The target is an aspartyl/asparaginyl/proline hydroxylase domain-containing protein from Pseudomonadota, possibly a single domain of it: MKNFMKLAQVDVTPLMLAIRRRPELWQEDTFLRHYPQGPFGETESIMLRFPKIADFSRDKTGRKMEKYKQNLLPGYDQHESEDKPAFKVLTEARPIVFALMGSVQGERLGRVMINKIVPGGRIFPHADTPVHAEYYSRFHVVLQSQPGVIFRCDDEQVYMATGEVWWFNNKLEHEVINNSADDRIHMIVDIRTSR

The starting binder is a nanobody: EVQLVESGGGLVQPGGSLRLSCTASGMSTKIDRIGWYRQAPGNQRELAATIFSRGKQRYADSVKGRFTISRDKNTVYLQMNSLKPEDTAVYYCHLLLYESLNFFFAYWGQGTQVTVSS

Residues are numbered sequentially along each chain, without an antibody numbering scheme. Every structure and binding change here is a computer prediction, and none has been measured.

The site is mostly loops, with helices contributing Met65, Tyr68, Lys69 and His132, and a strand supplying Arg111. The nanobody reaches it mainly through CDR3. Its Phe103 and Phe105 lie against the target's Tyr68 and Lys69, and its Phe104 meets the target's Phe31, Phe50 and Ile53. CDR2 touches the target's Gln27 and Glu28. The best design so far is our reference, and mutations always refer to the nanobody.

We begin with Asp32→Ala/Ser100→Gly, which is predicted to be neutral. In CDR1, Asp32 only grazes the target's Thr30, Phe31 and Leu32, while alanine, in a shifted pose, rests on the target's Tyr35. Position 100 in CDR3 makes no lasting contact either way. Presumably neither original side chain contributes much, and the reference stays.

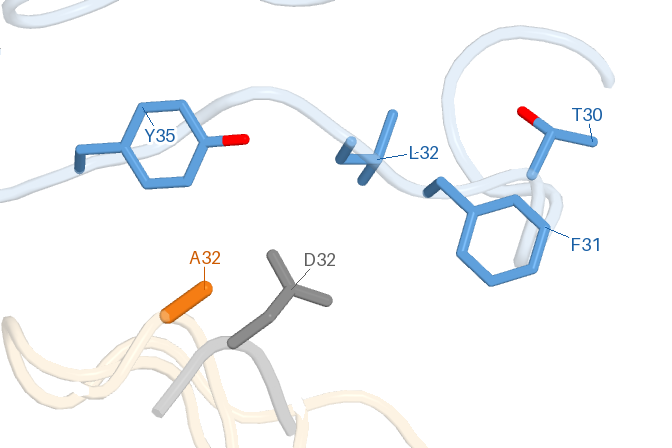
Asp32→Ala beside the target's Thr30, Phe31, Leu32 and Tyr35, with the old side chain gray, the new one orange and target residues blue. Throughout, dashed lines are the polar contacts of just the one model drawn; only those that persist from model to model count as bonds in the text.

Phe103→Gly/Phe105→Tyr ranks worse, so it is set aside. Glycine gives up the ring that lay against the target's Tyr68, Lys69 and Gln78. Tyr105 still reaches the target's Phe56, Met65 and Tyr68, but not Lys69. The pose moves, and the nanobody's Asn102 loses its backbone hydrogen bond to the target's Arg111. Reduced aromatic packing is a plausible cause.

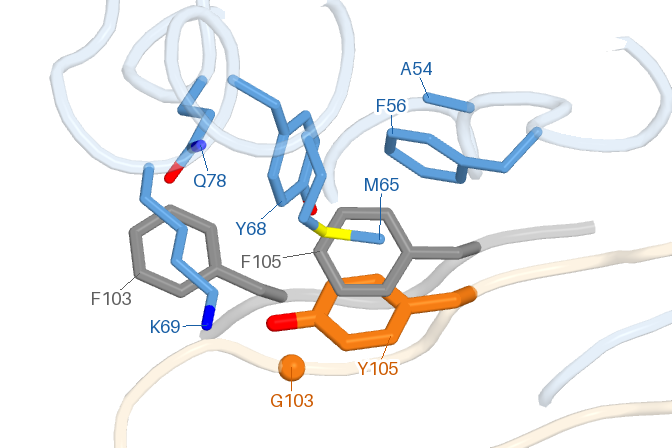
Phe103→Gly/Phe105→Tyr with the target's Phe56, Met65, Tyr68, Lys69 and Gln78.

Next comes Arg54→His/Leu101→Trp, and it is computed to be favorable. In CDR2, Arg54 only brushes the target's Arg33, a like charge, whereas histidine hydrogen-bonds to the target's His34 and packs against that residue and Tyr35. Position 101 trades leucine's contact with the target's Phe40 for a backbone hydrogen bond to Arg111 as the pose shifts. Either mutation could be responsible, and both enter the new reference.

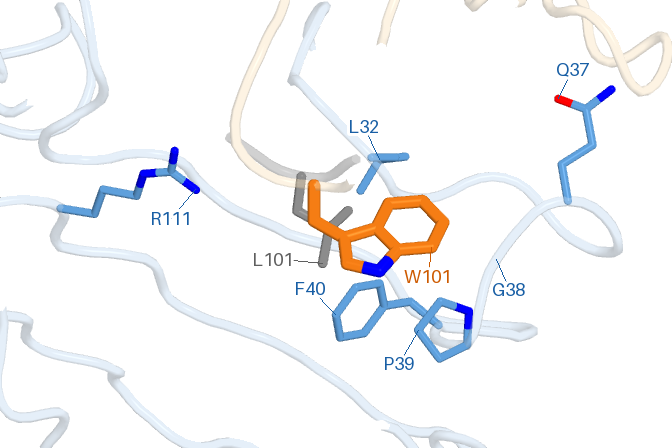
Leu101→Trp near the target's Leu32, Pro39, Phe40 and Arg111.

With Ser100→Leu/Tyr107→Asn, the design ranks far worse and is dropped. In the reference, Ser100 sits at the edge of the target's Thr129, and Tyr107 in CDR3 packs against the target's Phe56. Leucine may crowd the loop, and asparagine lacks an aromatic face, but the variant has no reliable structure in which to check either idea.

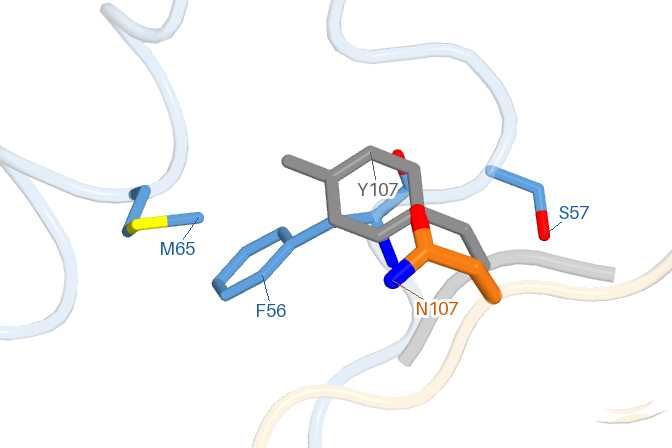
Tyr107→Asn with the target's Phe56, Ser57 and Met65.

Leu96→Ile/Phe104→Tyr ranks level with the reference, which we keep. In CDR3, Leu96 contacts the target's Phe31 and Ile53, while isoleucine scarcely reaches Ile53. Tyr104 retains phenylalanine's contacts with the target's Phe50 and Ile53 and adds Phe31. A small loss and a small gain may be cancelling.

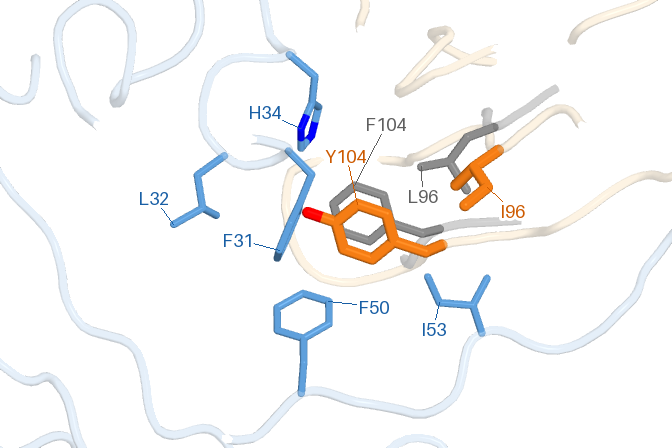
Leu96→Ile/Phe104→Tyr among the target's Phe31, Phe50 and Ile53.

The variant Asn102→Ser/Tyr107→Arg is predicted to bind much more weakly and is not kept. Serine still hydrogen-bonds to the target's Thr129 and, through its backbone, Arg111, but loses asparagine's contact with His132. Arg107 stays against the target's Phe56 and adds hydrogen bonds to the backbone of Phe56 and Asp59. These contacts hardly explain so large a drop, though a flexible, charged side chain may be a poor substitute for the ring.

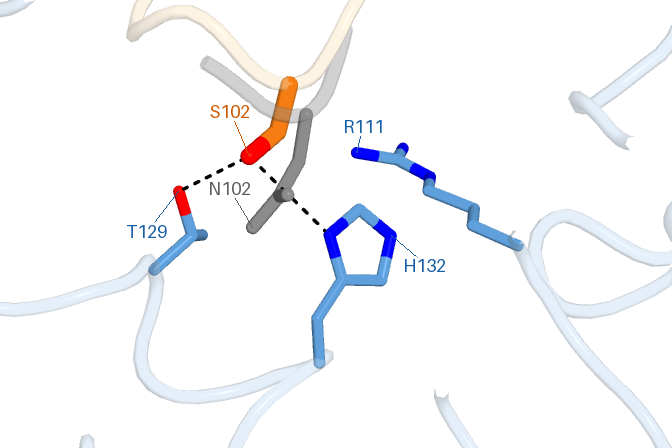
Asn102→Ser beside the target's Arg111, Thr129 and His132.

Arg33→Phe/Phe103→Leu is computed to be unfavorable, leaving the reference in place. In CDR1, Arg33 donates a hydrogen bond to the backbone of the target's Thr30. Phenylalanine cannot, and leans on the target's Phe31 instead. Leu103 touches the target's Lys69 and Gln78 but misses Tyr68. The nanobody's Arg58 also loses its hydrogen bond to the target's Glu28 backbone, so both polar and aromatic losses may count.

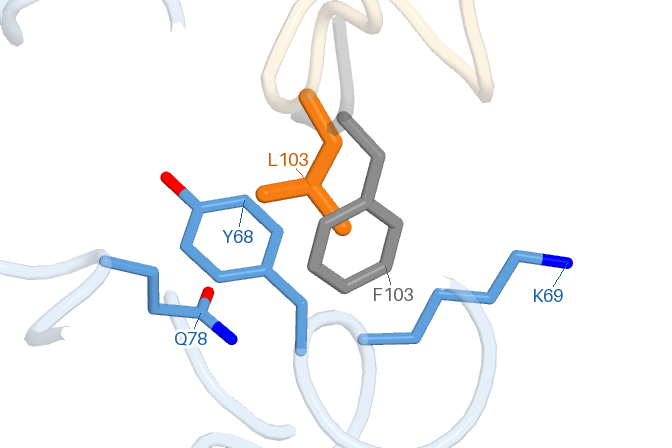
Phe103→Leu with the target's Tyr68, Lys69 and Gln78.

At the same positions, Arg33→Gly/Phe103→Ile is predicted to be strongly deleterious and is discarded. Its pose is too uncertain to read contacts from. Glycine removes the side chain that bonded to the target's Thr30, and branched isoleucine may be unable to cover Tyr68 and Lys69 as a flat ring does.

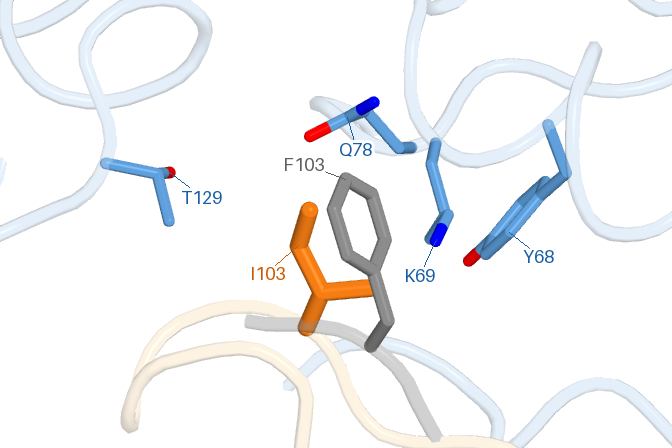
Phe103→Ile near the target's Tyr68, Lys69, Gln78 and Thr129.

For Ser53→Trp/Tyr98→Gln, predicted binding is essentially unchanged, and so is the reference. Neither original residue engages the target consistently. Trp53 in CDR2 now lies along the target's His34, Tyr35 and Pro36, and Gln98 in CDR3 also reaches Tyr35. Added contact evidently need not improve a prediction.

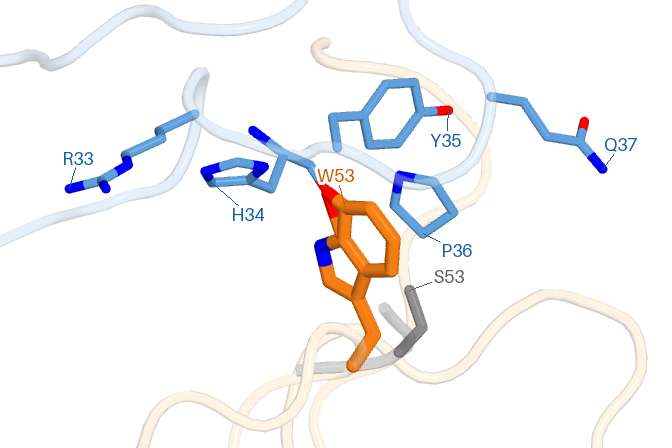
Ser53→Trp alongside the target's His34, Tyr35 and Pro36.

Asp32→Gln/Phe52→Asn ranks worse and is not carried forward. Both original residues, in CDR1 and CDR2, rest on the target's His34. Their replacements hydrogen-bond to the target's backbone instead, Gln32 at Thr30 and Asn52 at Gln27. The pose shifts, costing the nanobody's Arg58 and Asn102 their hydrogen bonds to the target's Glu28 and Arg111. The new bonds appear not to repay those losses.

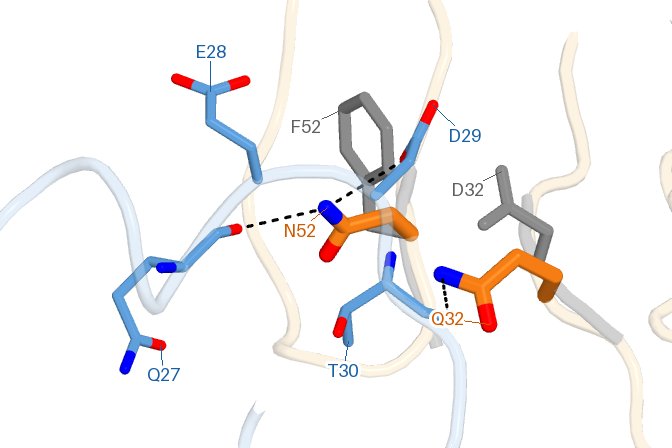
Asp32→Gln/Phe52→Asn near the target's Gln27, Glu28, Asp29 and Thr30, with the old binder laid onto the new pose.

Now take Ser100→Leu/Phe105→Gln, which is computed to be highly unfavorable and is rejected. No dependable pose emerges. Glutamine puts a polar amide where a ring lay among the target's Phe56, Met65, Tyr68 and Lys69. Yet Leu100 has now appeared in both variants containing it with a large predicted loss, so we cannot blame position 105 alone.

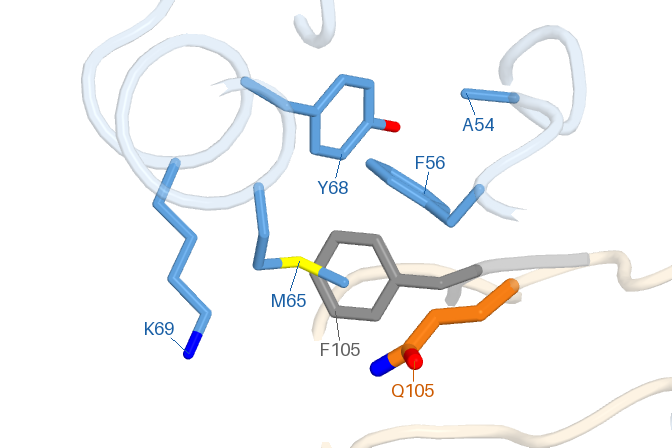
Phe105→Gln with the target's Phe56, Met65, Tyr68 and Lys69.

Ser53→Glu/Ala106→Tyr is predicted to bind more weakly, and the reference stands. Glu53, like serine, finds no stable partner. Tyr106 in CDR3 preserves alanine's backbone pairing with the target's Ala54 and Phe56, and adds contact with the target's Ile53. The contacts leave this result unexplained.

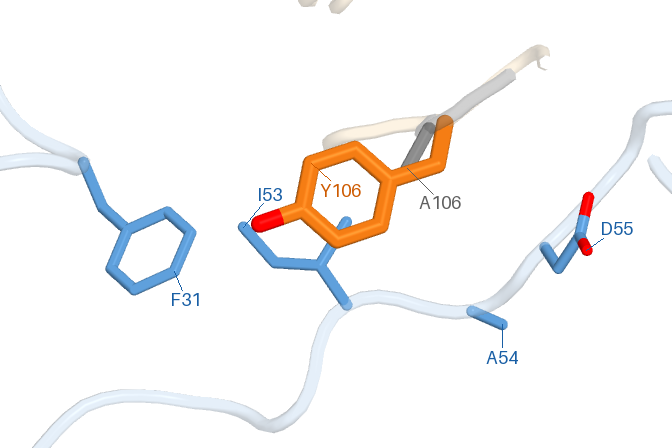
Ala106→Tyr beside the target's Phe31, Ile53, Ala54 and Asp55.

Asn102→Phe/Phe104→Tyr is predicted to be beneficial and becomes the reference. Phe102 gives up the hydrogen bond to the target's Thr129 but keeps a backbone bond to Arg111, and its ring packs against Arg111, Asp128, Thr129, His132 and Arg138. Aromatic faces often pair well with arginine and histidine. Tyr104 adds packing with the target's Phe31 and Leu32, a hydrogen bond to the Phe31 backbone, and one from its own backbone to Tyr68. The earlier variant with Tyr104 was neutral, which hints at Phe102, but it also carried Ile96, so the credit remains uncertain.

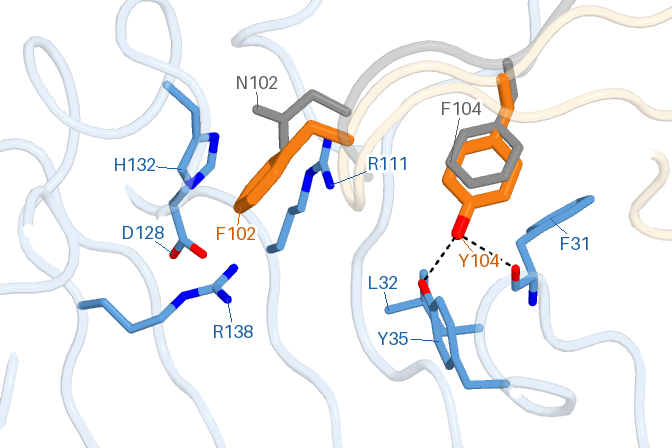
Asn102→Phe/Phe104→Tyr with the target's Phe31, Leu32, Arg111, His132 and Arg138.

Against this reference, Trp101→Ser/Phe103→Asn ranks worse and is set aside. Trp101 here packs against the target's Tyr35 and His126, whereas serine only skims Arg111. Asn103 makes glancing contact with the target's Tyr68 and Lys69, where phenylalanine was well seated, and the nanobody's Tyr104 loses its backbone bond to Tyr68. Small polar residues probably leave too much surface uncovered.

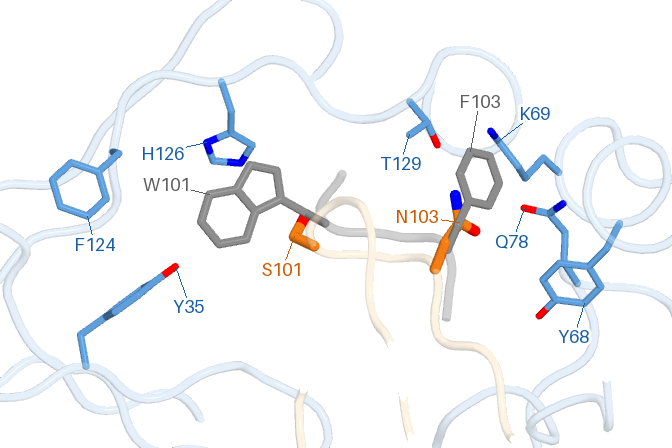
Trp101→Ser/Phe103→Asn with the target's Tyr35, Tyr68, Lys69 and His126.

Glu99→Leu/Phe105→Tyr is predicted to be severely deleterious, so the reference holds. In CDR3, Glu99 forms a salt bridge with the target's Lys69, which leucine can touch but cannot neutralize. Tyr105 keeps the target's Phe56 and Met65 but loses Tyr68 and Lys69, as does the nanobody's Phe103. The grip on this helix seems to loosen, though either mutation could be the cause.

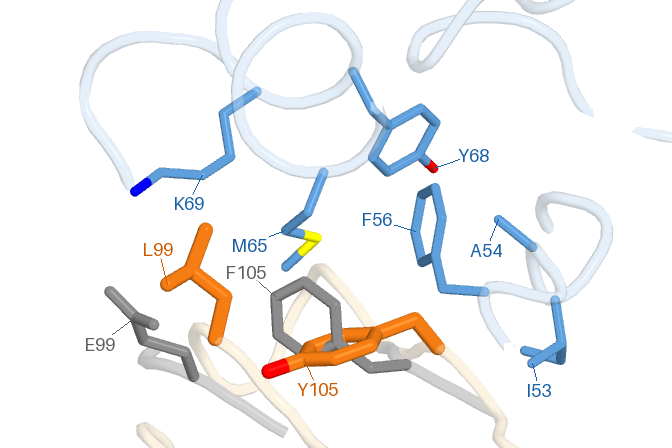
Glu99→Leu/Phe105→Tyr near the target's Phe56, Met65, Tyr68 and Lys69.

The best design overall therefore carries Arg54→His/Leu101→Trp/Asn102→Phe/Phe104→Tyr. It ranks better than the start, and its interface is predicted with confidence: EVQLVESGGGLVQPGGSLRLSCTASGMSTKIDRIGWYRQAPGNQRELAATIFSHGKQRYADSVKGRFTISRDKNTVYLQMNSLKPEDTAVYYCHLLLYESWFFYFAYWGQGTQVTVSS

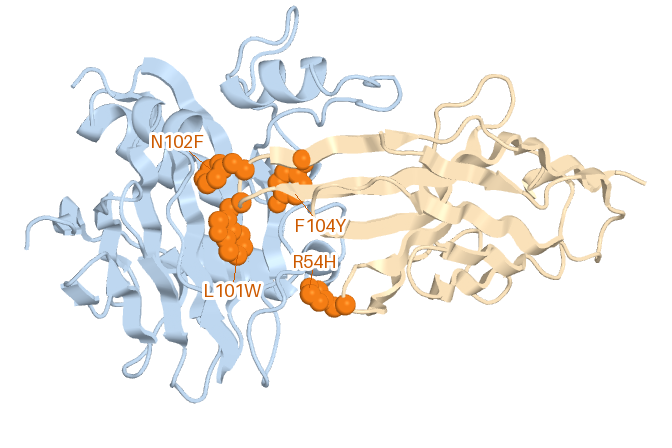
The whole final complex, with the target pale blue, the binder pale orange and side chains that differ from the start as orange spheres.

So what does this target want? Mutations came in pairs, so single-position lessons are inferences, but the predictions favor a strongly aromatic CDR3. Trp101 covers the target's Tyr35 and His126, Phe102 fits between Arg111 and His132, and Tyr104 combines hydrophobic packing around Phe50 with a hydrogen bond to Phe31. Phe103, Phe105 and Tyr107 cover the target's Phe56 and the helix bearing Tyr68 and Lys69.

Around those rings, the predictions favor specific polar partners: Glu99 for the target's Lys69, Arg33 and Arg58 for the backbone at Thr30 and Glu28, and His54 for His34. They favor keeping Phe52, along with small residues at 100 and at 106, whose backbone pairs with the target's. They argue against leucine at 100, nonaromatic residues at 103 or 107, and even an added hydroxyl at 105, while extra contact from positions 53 and 98 brings no computed gain.